# Reviewing a nanobody against an IS200-like transposase domain

The starting design was a nanobody (VHH) directed at a bacterial transposase IS200-like domain-containing protein. All structures and binding outcomes described here were computed, not measured. Residues are numbered sequentially along each chain, not by an antibody scheme.

Target: MSHTYAQNMIHVVFSTKDRRKSISLEFQPKMWAYSAAICKKQGIFVHAVGGMEDHVHFLIQVPPTMALAKAVLAIKSNSSRWANEEGHTFAWQQGCAPFSVSASIVPAVVRYIRDQKAHHRKMSFDEEFLVLLKKHGIEFDPNFVFG

Starting nanobody: QVQLQESGGGLVQAGGSLRLSCAASGGTFRFLYMAWFRQAPGKAREFAAGIEKSDRDPDYEDSVKGRFTISRDNAKNTMYLQMNSLKPEDTAVYYCAAANFVVDGDDYPPEFFQYWGKGTQVTVSS

Predicted structure:
Amino acid sequence: MSHTYAQNMIHVVFSTKDRRKSISLEFQPKMWAYSAAICKKQGIFVHAVGGMEDHVHFLIQVPPTMALAKAVLAIKSNSSRWANEEGHTFAWQQGCAPFSVSASIVPAVVRYIRDQKAHHRKMSFDEEFLVLLKKHGIEFDPNFVFG
Amino acid sequence: QVQLQESGGGLVQAGGSLRLSCAASGGTFRFLYMAWFRQAPGKAREFAAGIEKSDRDPDYEDSVKGRFTISRDNAKNTMYLQMNSLKPEDTAVYYCAAANFVVDGDDYPPEFFQYWGKGTQVTVSS
Repeated sequence: MSHTYAQNMIHVVFSTKDRRKSISLEFQPKMWAYSAAICKKQGIFVHAVGGMEDHVHFLIQVPPTMALAKAVLAIKSNSSRWANEEGHTFAWQQGCAPFSVSASIVPAVVRYIRDQKAHHRKMSFDEEFLVLLKKHGIEFDPNFVFG
Repeated sequence: QVQLQESGGGLVQAGGSLRLSCAASGGTFRFLYMAWFRQAPGKAREFAAGIEKSDRDPDYEDSVKGRFTISRDNAKNTMYLQMNSLKPEDTAVYYCAAANFVVDGDDYPPEFFQYWGKGTQVTVSS
């Protein structure tokens, strides 16, 4: 796709296996930094990384020549392997939730990811995830959305 | 290629002031977060102050709050650190650091930053 003028901004959300609190507060800075380094090596431009002990948010710009599934797989597989090599018992939940982001709302999404700790003082990941699905018009079965 | 250049370091008496500058040059880049780190003799490099490109309030290490003020001029790609009421324990090499992304929270370990300056020495005599 030579000379493509595209800005594929994706807000990607995924959780730890069974929503376990596997990303301790002390581990998070290293996990976020390593995940950003994975993105850089893969040609994925990261704008923000943040989350809680049981899930992570990325705002990434995916190259127009790269499949979104490949980008997410590279982040998940490499970060999971690294976390286990660092002595953590760690796995991501299968799947992810990628949401398209227009350029006009990028600053709001960056702020949202930047402020994850404040956001989750009163809201669980499960509640946040349902809100995101509804806001993006994604149909889901409430009884199986976390399967 | 991207370069960060610190300036403004030197020798100052306790209670004095210095203003450090960090100018960015070379290449196309978007620095969403910039910070000052410092490394005292025999110690690890530690975060001192950081600032986002946005209008979010700066971050400060507790030991410098109220004495240091970080600012940035996005048009000039330059970050500043105004250091007042300097103490001998502020003696260190001060490094400029920058990243093209942000993370949540206020913990910015060195691994977060993609670009580093070579440092400028600040020496505070008693």

CDR3 lay along a target strand, with V102 and D104 hydrogen-bonding backbone to backbone with the target's H47 and V49. Helices flanked this strand, one presenting target P29, W32 and A36, another R114, which met both CDR2 and CDR3. Mutations are always in the nanobody, and each mutant was compared with the working design, the best one so far.

## R56Y, D59F and N100R

In CDR2, R56 lay against target R114 and paired with target D115, while D59 formed a salt bridge with R114. N100 in CDR3 rested on target F45. The mutant was less likely to bind, by the model, and was dropped. It had no reliable pose, so removal of the salt bridges is only one possible cause.

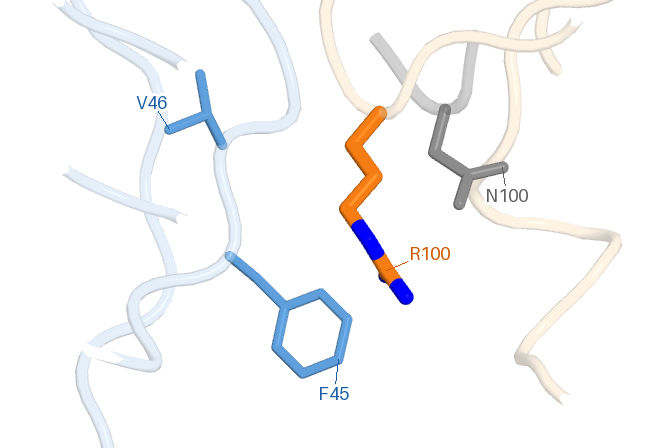
N100R beside target F45 and V46, with the old side chain gray, the new one orange and target residues blue. These views use one predicted model apiece and draw its polar contacts as dashes; the text follows the consensus of the predictions, so the two can differ.

## V103L

V103 in CDR3 packed against target W32, its backbone hydrogen-bonded to target R114. The model rated binding less likely with leucine, so valine stayed. No dependable placement emerged; the longer side chain may not have fitted beside W32.

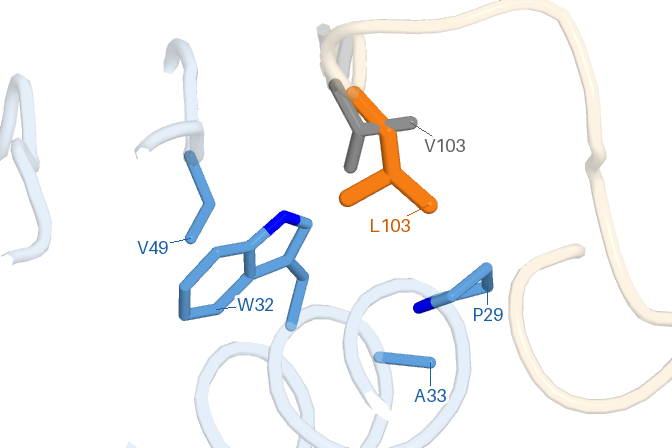
V103L among target P29, W32, A33 and V49.

## R30N, N100D and P109S

R30 in CDR1 and N100 both leaned on target F45, and P109 in CDR3 touched target P29. Predicted binding became less likely, and the starting design remained. The complex was too uncertain to interpret, and no single mutation could be blamed.

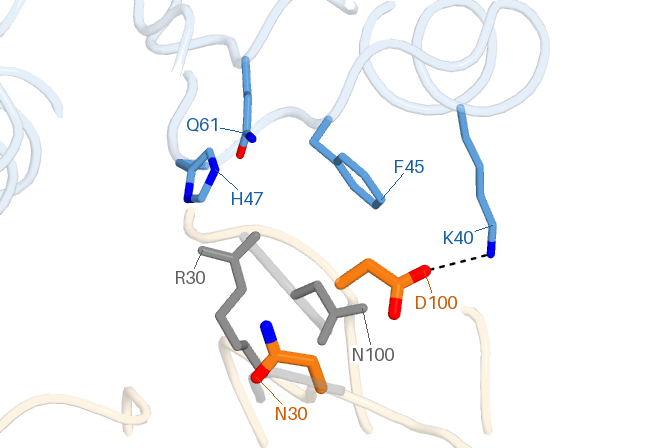
N100D and R30N near target K40, F45, H47 and Q61.

## L32N and N100D

L32 in CDR1 only grazed target H47, while N100 sat on F45. This pair was more likely to bind, by the model, and became the working design.

N32 packed and hydrogen-bonded with H47, and D100 formed a salt bridge with target K40. Elsewhere, R30 reached target Q61 and D106 paired with target R114, while D107 left target P29. Matching polar partners probably helped, although the two mutations were not separated, and N100D had not sufficed in the previous mutant.

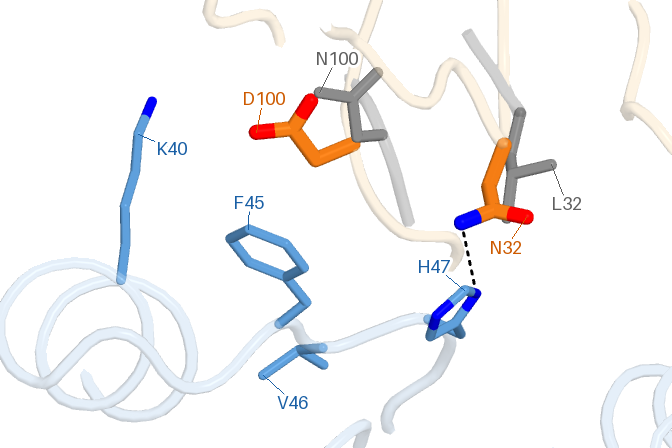
N100D and L32N with target K40, F45, V46 and H47.

## D100A, G105S and F112G

Within CDR3, D100 paired with target K40, the G105 backbone bonded to target R114, and F112 covered target P29 and A33. The model judged this mutant far less likely to bind, and it was discarded. Its pose was unresolved. Removing a charge pair and an aromatic contact together may have cost too much.

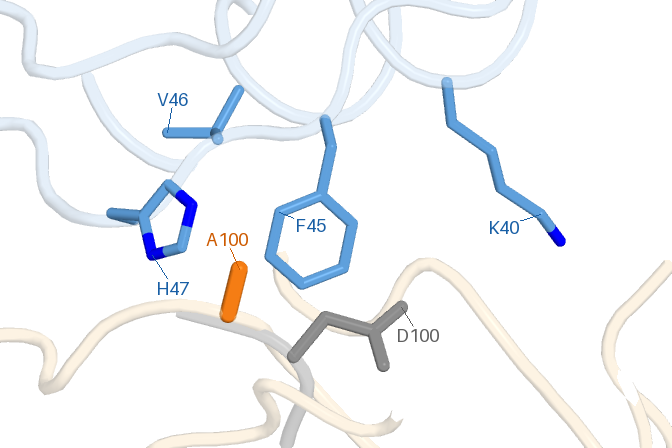
D100A near target K40, F45, V46 and H47.

## S54Y

S54 in CDR2 had no consistent contact with the target. Tyrosine made binding more likely in the model and joined the working design. Its ring packed on target V106, P107 and V110, a hydrophobic helical patch that serine was presumably too small to cover. That seemed to outweigh losing the V103 backbone bond to target R114.

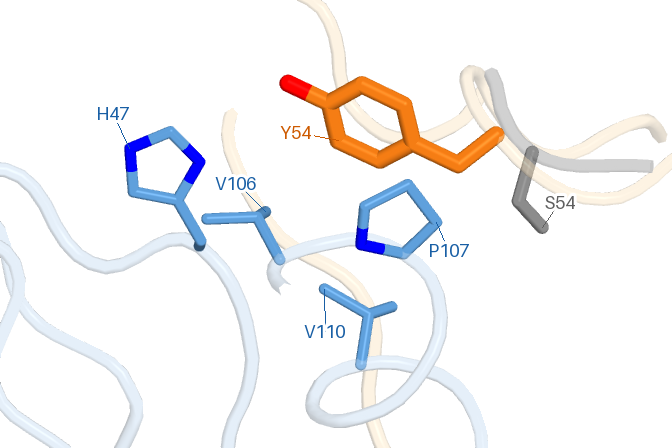
S54Y with target H47, V106, P107 and V110.

## F101V

F101 in CDR3 nestled against target A36, V46, H47 and V49, between helix and strand. With valine, the design was less likely to bind, by the model, so phenylalanine was retained. V101 kept most of those neighbors, trading V49 for A48, and V102 and V103 gained packing. The smaller side chain probably filled this largely nonpolar space less completely.

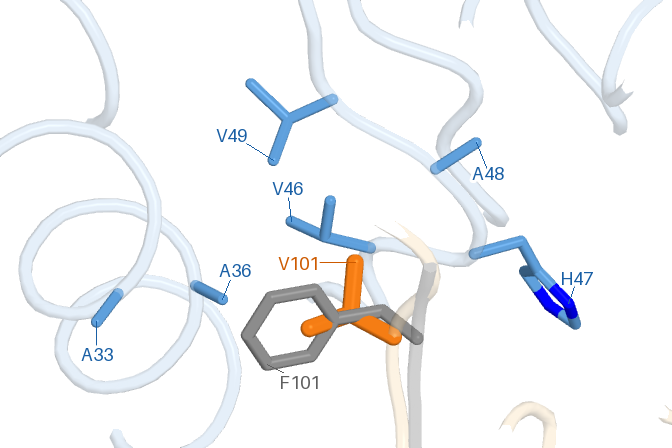
F101V among target A33, A36, V46, H47, A48 and V49.

## D104R and Y108F

D104 in CDR3 hydrogen-bonded to target W32 and the backbone of V49 and G51, packed on G50 and R114, and paired with K117. Y108 by now only brushed target R114. The modelled chance of binding fell sharply, and neither mutation was kept. No credible pose was found. Placing arginine near the target's positive R114 and K117 was the likelier culprit, though it was not tested alone.

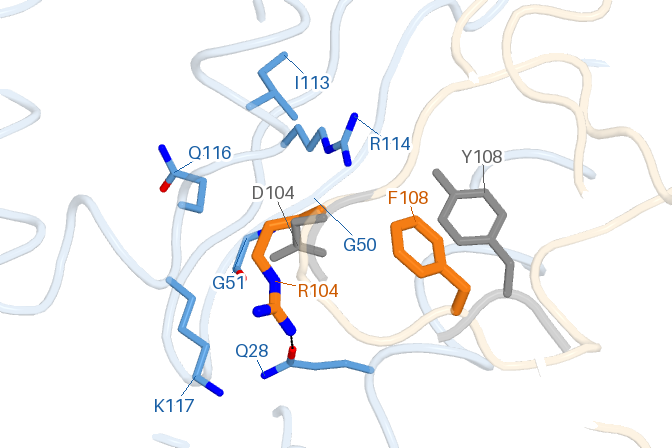
D104R and Y108F near target G50, G51, R114 and K117.

## D55Y

D55 in CDR2 made glancing contact with target R111. The model found the mutant about as likely to bind as the working design, which stayed unchanged. Y55 packed on R111 and the V103 backbone bond to target R114 returned. Perhaps the packing merely offset the loss of a negative charge near arginine.

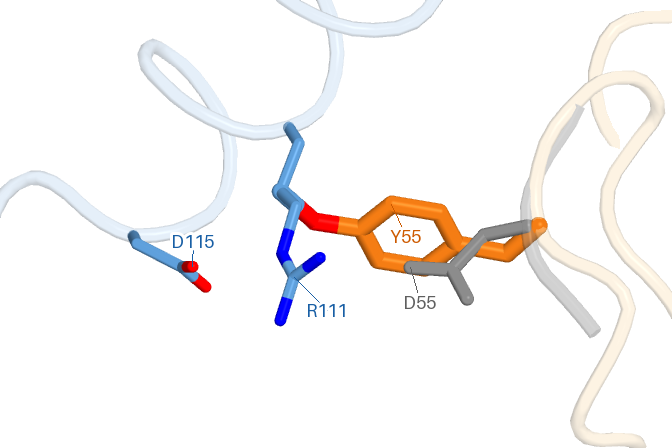
D55Y beside target R111 and D115.

## D57E, G105R and E111M

Neither D57 in CDR2 nor E111 in CDR3 held a steady contact, and G105 scarcely met target R114. Together the mutations made binding more likely, by the model, and all were carried forward.

M111 packed on target P29, K30 and A33, with F112 gaining contact with P29. The R105 backbone bonded to R114, while E57 remained unengaged. Methionine plausibly suited this helix face, including the aliphatic stem of K30, but its contribution was not isolated.

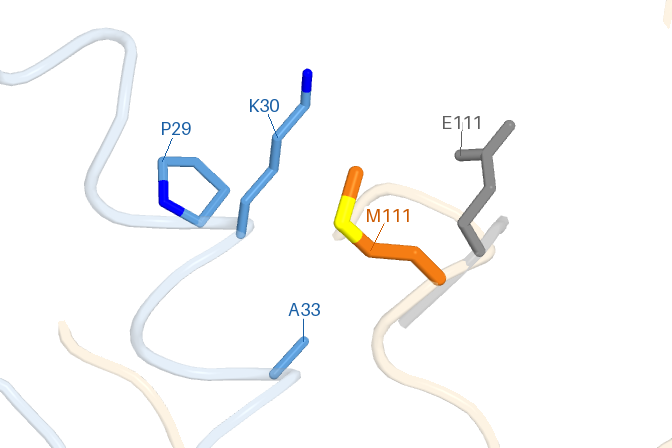
E111M with target P29, K30 and A33.

## N32A, D100R and F101R

N32 bonded to target H47, D100 met target K40 and F45, and F101 occupied the space by target A36 and V49. Binding was predicted to be much less likely, and the mutant was set aside. The model could not place it with confidence. Repulsion from K40, a charge in a nonpolar site and a missing hydrogen bond could each have contributed.

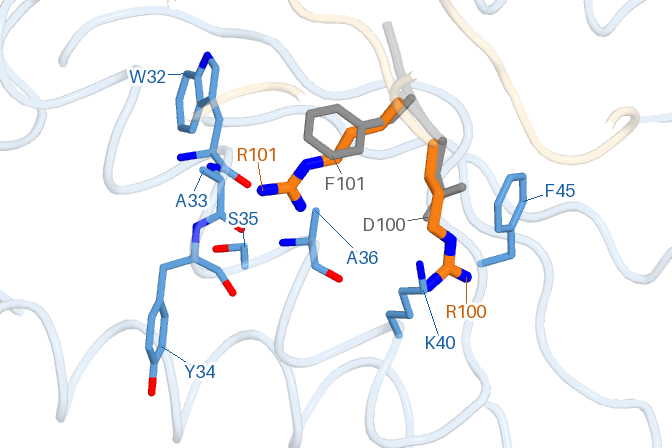
F101R and D100R, overlaid on the working design's pose, near target W32, A36, K40 and F45.

## R30V and V102R

R30 touched target F45 and hydrogen-bonded to Q61. V102 paired with the target strand and packed on target V110 and R114. This mutant was far less likely to bind, by the model, and went no further.

V30 lost contact. R102 preserved the strand pairing but brought positive charge close to R114, which lost its bonds to D59 and R105; V103 also left target W32. Charge repulsion may have combined with the CDR1 loss.

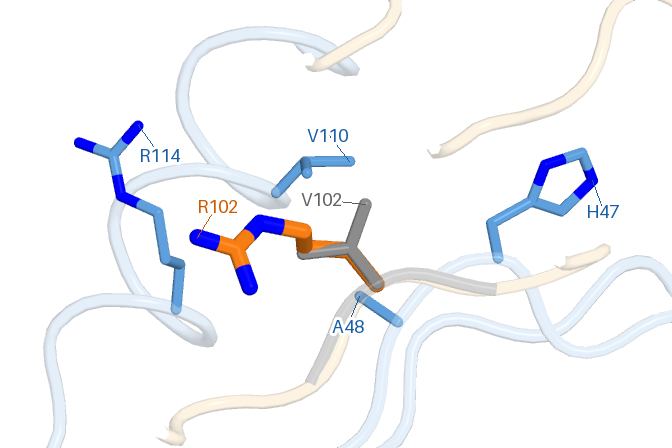
V102R among target H47, A48, V110 and R114.

## D106T and F112P

D106 in CDR3 formed a salt bridge with target R114, and F112 lay on target P29 and A33. The model put binding as much less likely, leaving the working design in place. Neither new residue held a contact, and R56 and R105 disengaged from R114, although D55 paired with target R111. Proline may have distorted the loop as well as removing aromatic packing.

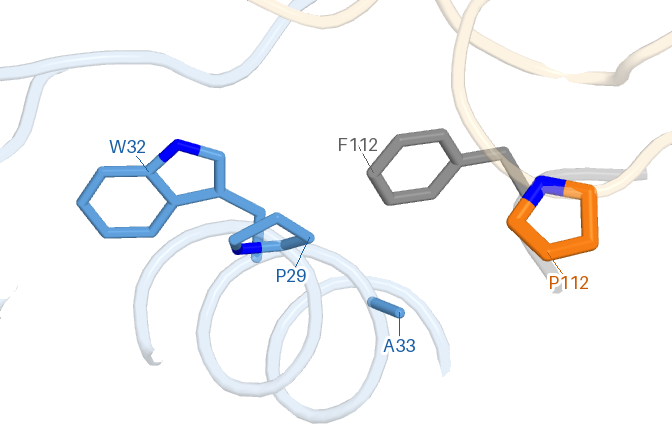
F112P near target P29, W32 and A33.

## R56G, V103A and D106G

R56 pressed against the like-charged target R114, V103 packed on target W32, and D106 paired with R114. Trimming all three left the design more likely to bind in the model, and this became the working design.

G56 and A103 made only faint contacts, G106 none, and the R105 backbone bond was lost, but F112 now reached W32. Relief of repulsion and crowding may explain the result. The D106 salt bridge was dispensable here, which pointed tentatively to F112P in the preceding mutant.

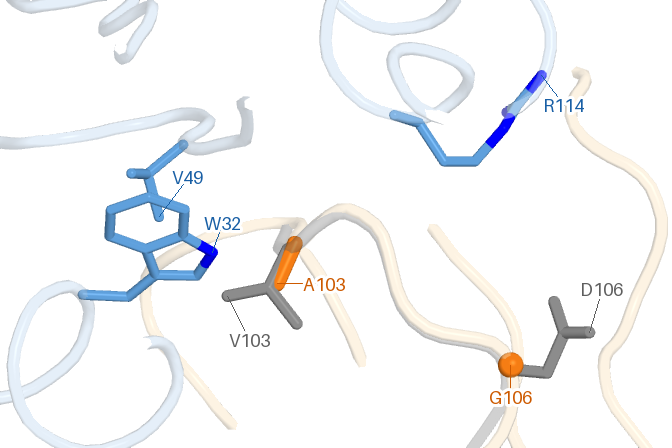
V103A and D106G with target W32, V49 and R114.

## F29Y, Y54L and M111E

F29 in CDR1 had no stable contact, Y54 covered target V106, P107 and V110, and M111 lay on target P29, K30 and A33. By the model, binding became far less likely, and the mutations were rejected.

Y29 stayed unengaged, L54 missed V106, and E111 only skimmed its helix. N32 also lost target H47. Small gains elsewhere in CDR3 apparently could not compensate for thinner packing on both flanks.

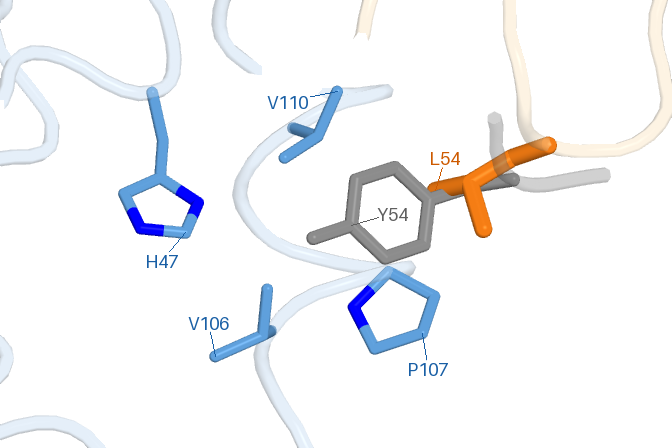
Y54L with target H47, V106, P107 and V110.

## D104A

D104 still hydrogen-bonded to target W32, V49 and G51 and paired with K117. Alanine alone made the design much less likely to bind, by the model, so aspartate stayed. A104 retained only fleeting contacts, N32 lost target H47, and M111 left target P29, despite minor gains elsewhere. The carboxylate probably anchored the loop, with effects across the interface.

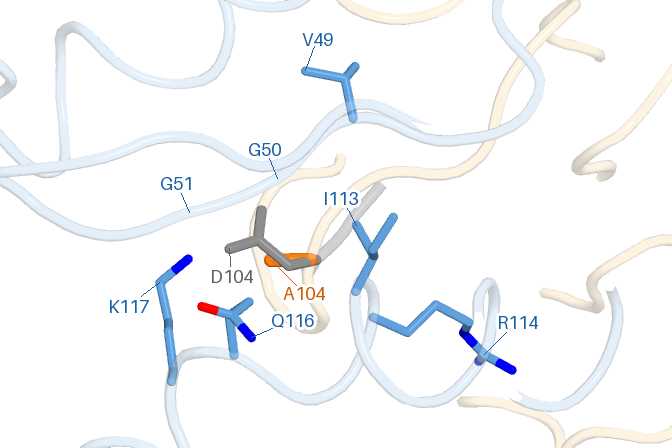
D104A among target V49, G50, G51, R114 and K117.

## The final design and the target's preferences

The best design carried L32N, S54Y, R56G, D57E, N100D, V103A, G105R, D106G and E111M. By the model, it was far more likely to bind than the start, with a confidently predicted interface.

Final nanobody: QVQLQESGGGLVQAGGSLRLSCAASGGTFRFNYMAWFRQAPGKAREFAAGIEKYDGEPDYEDSVKGRFTISRDNAKNTMYLQMNSLKPEDTAVYYCAAADFVADRGDYPPMFFQYWGKGTQVTVSS

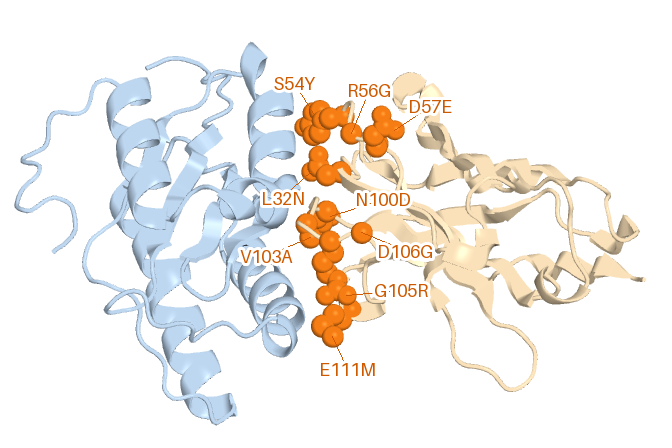
The final complex, target pale blue and nanobody pale orange, with side chains that differ from the start as orange spheres.

The predictions favored a CDR3 paired with the target strand through V102 and D104. Single mutations gave the clearest support for aspartate at nanobody position 104, facing target W32 and K117, and for aromatic rings at 101, by target A36 and V49, and 54, on target V106, P107 and V110.

Combined mutants suggested hydrophobic M111 and F112 on the target's P29 helix, a small residue at 103, and polar N32 at target H47. Acidic residues met the target's positive charges: D100 with K40, E52 with R114 and D55 with R111, though tyrosine served about as well at 55. Nanobody Y115 also hydrogen-bonded to K40.

The predictions argued against leucine at 103, shrinking the aromatic contacts or removing the D104 carboxylate. Less directly, they disfavored arginine at nanobody positions 100, 101, 102 and 104, where it would face positive charge or occupy a nonpolar site.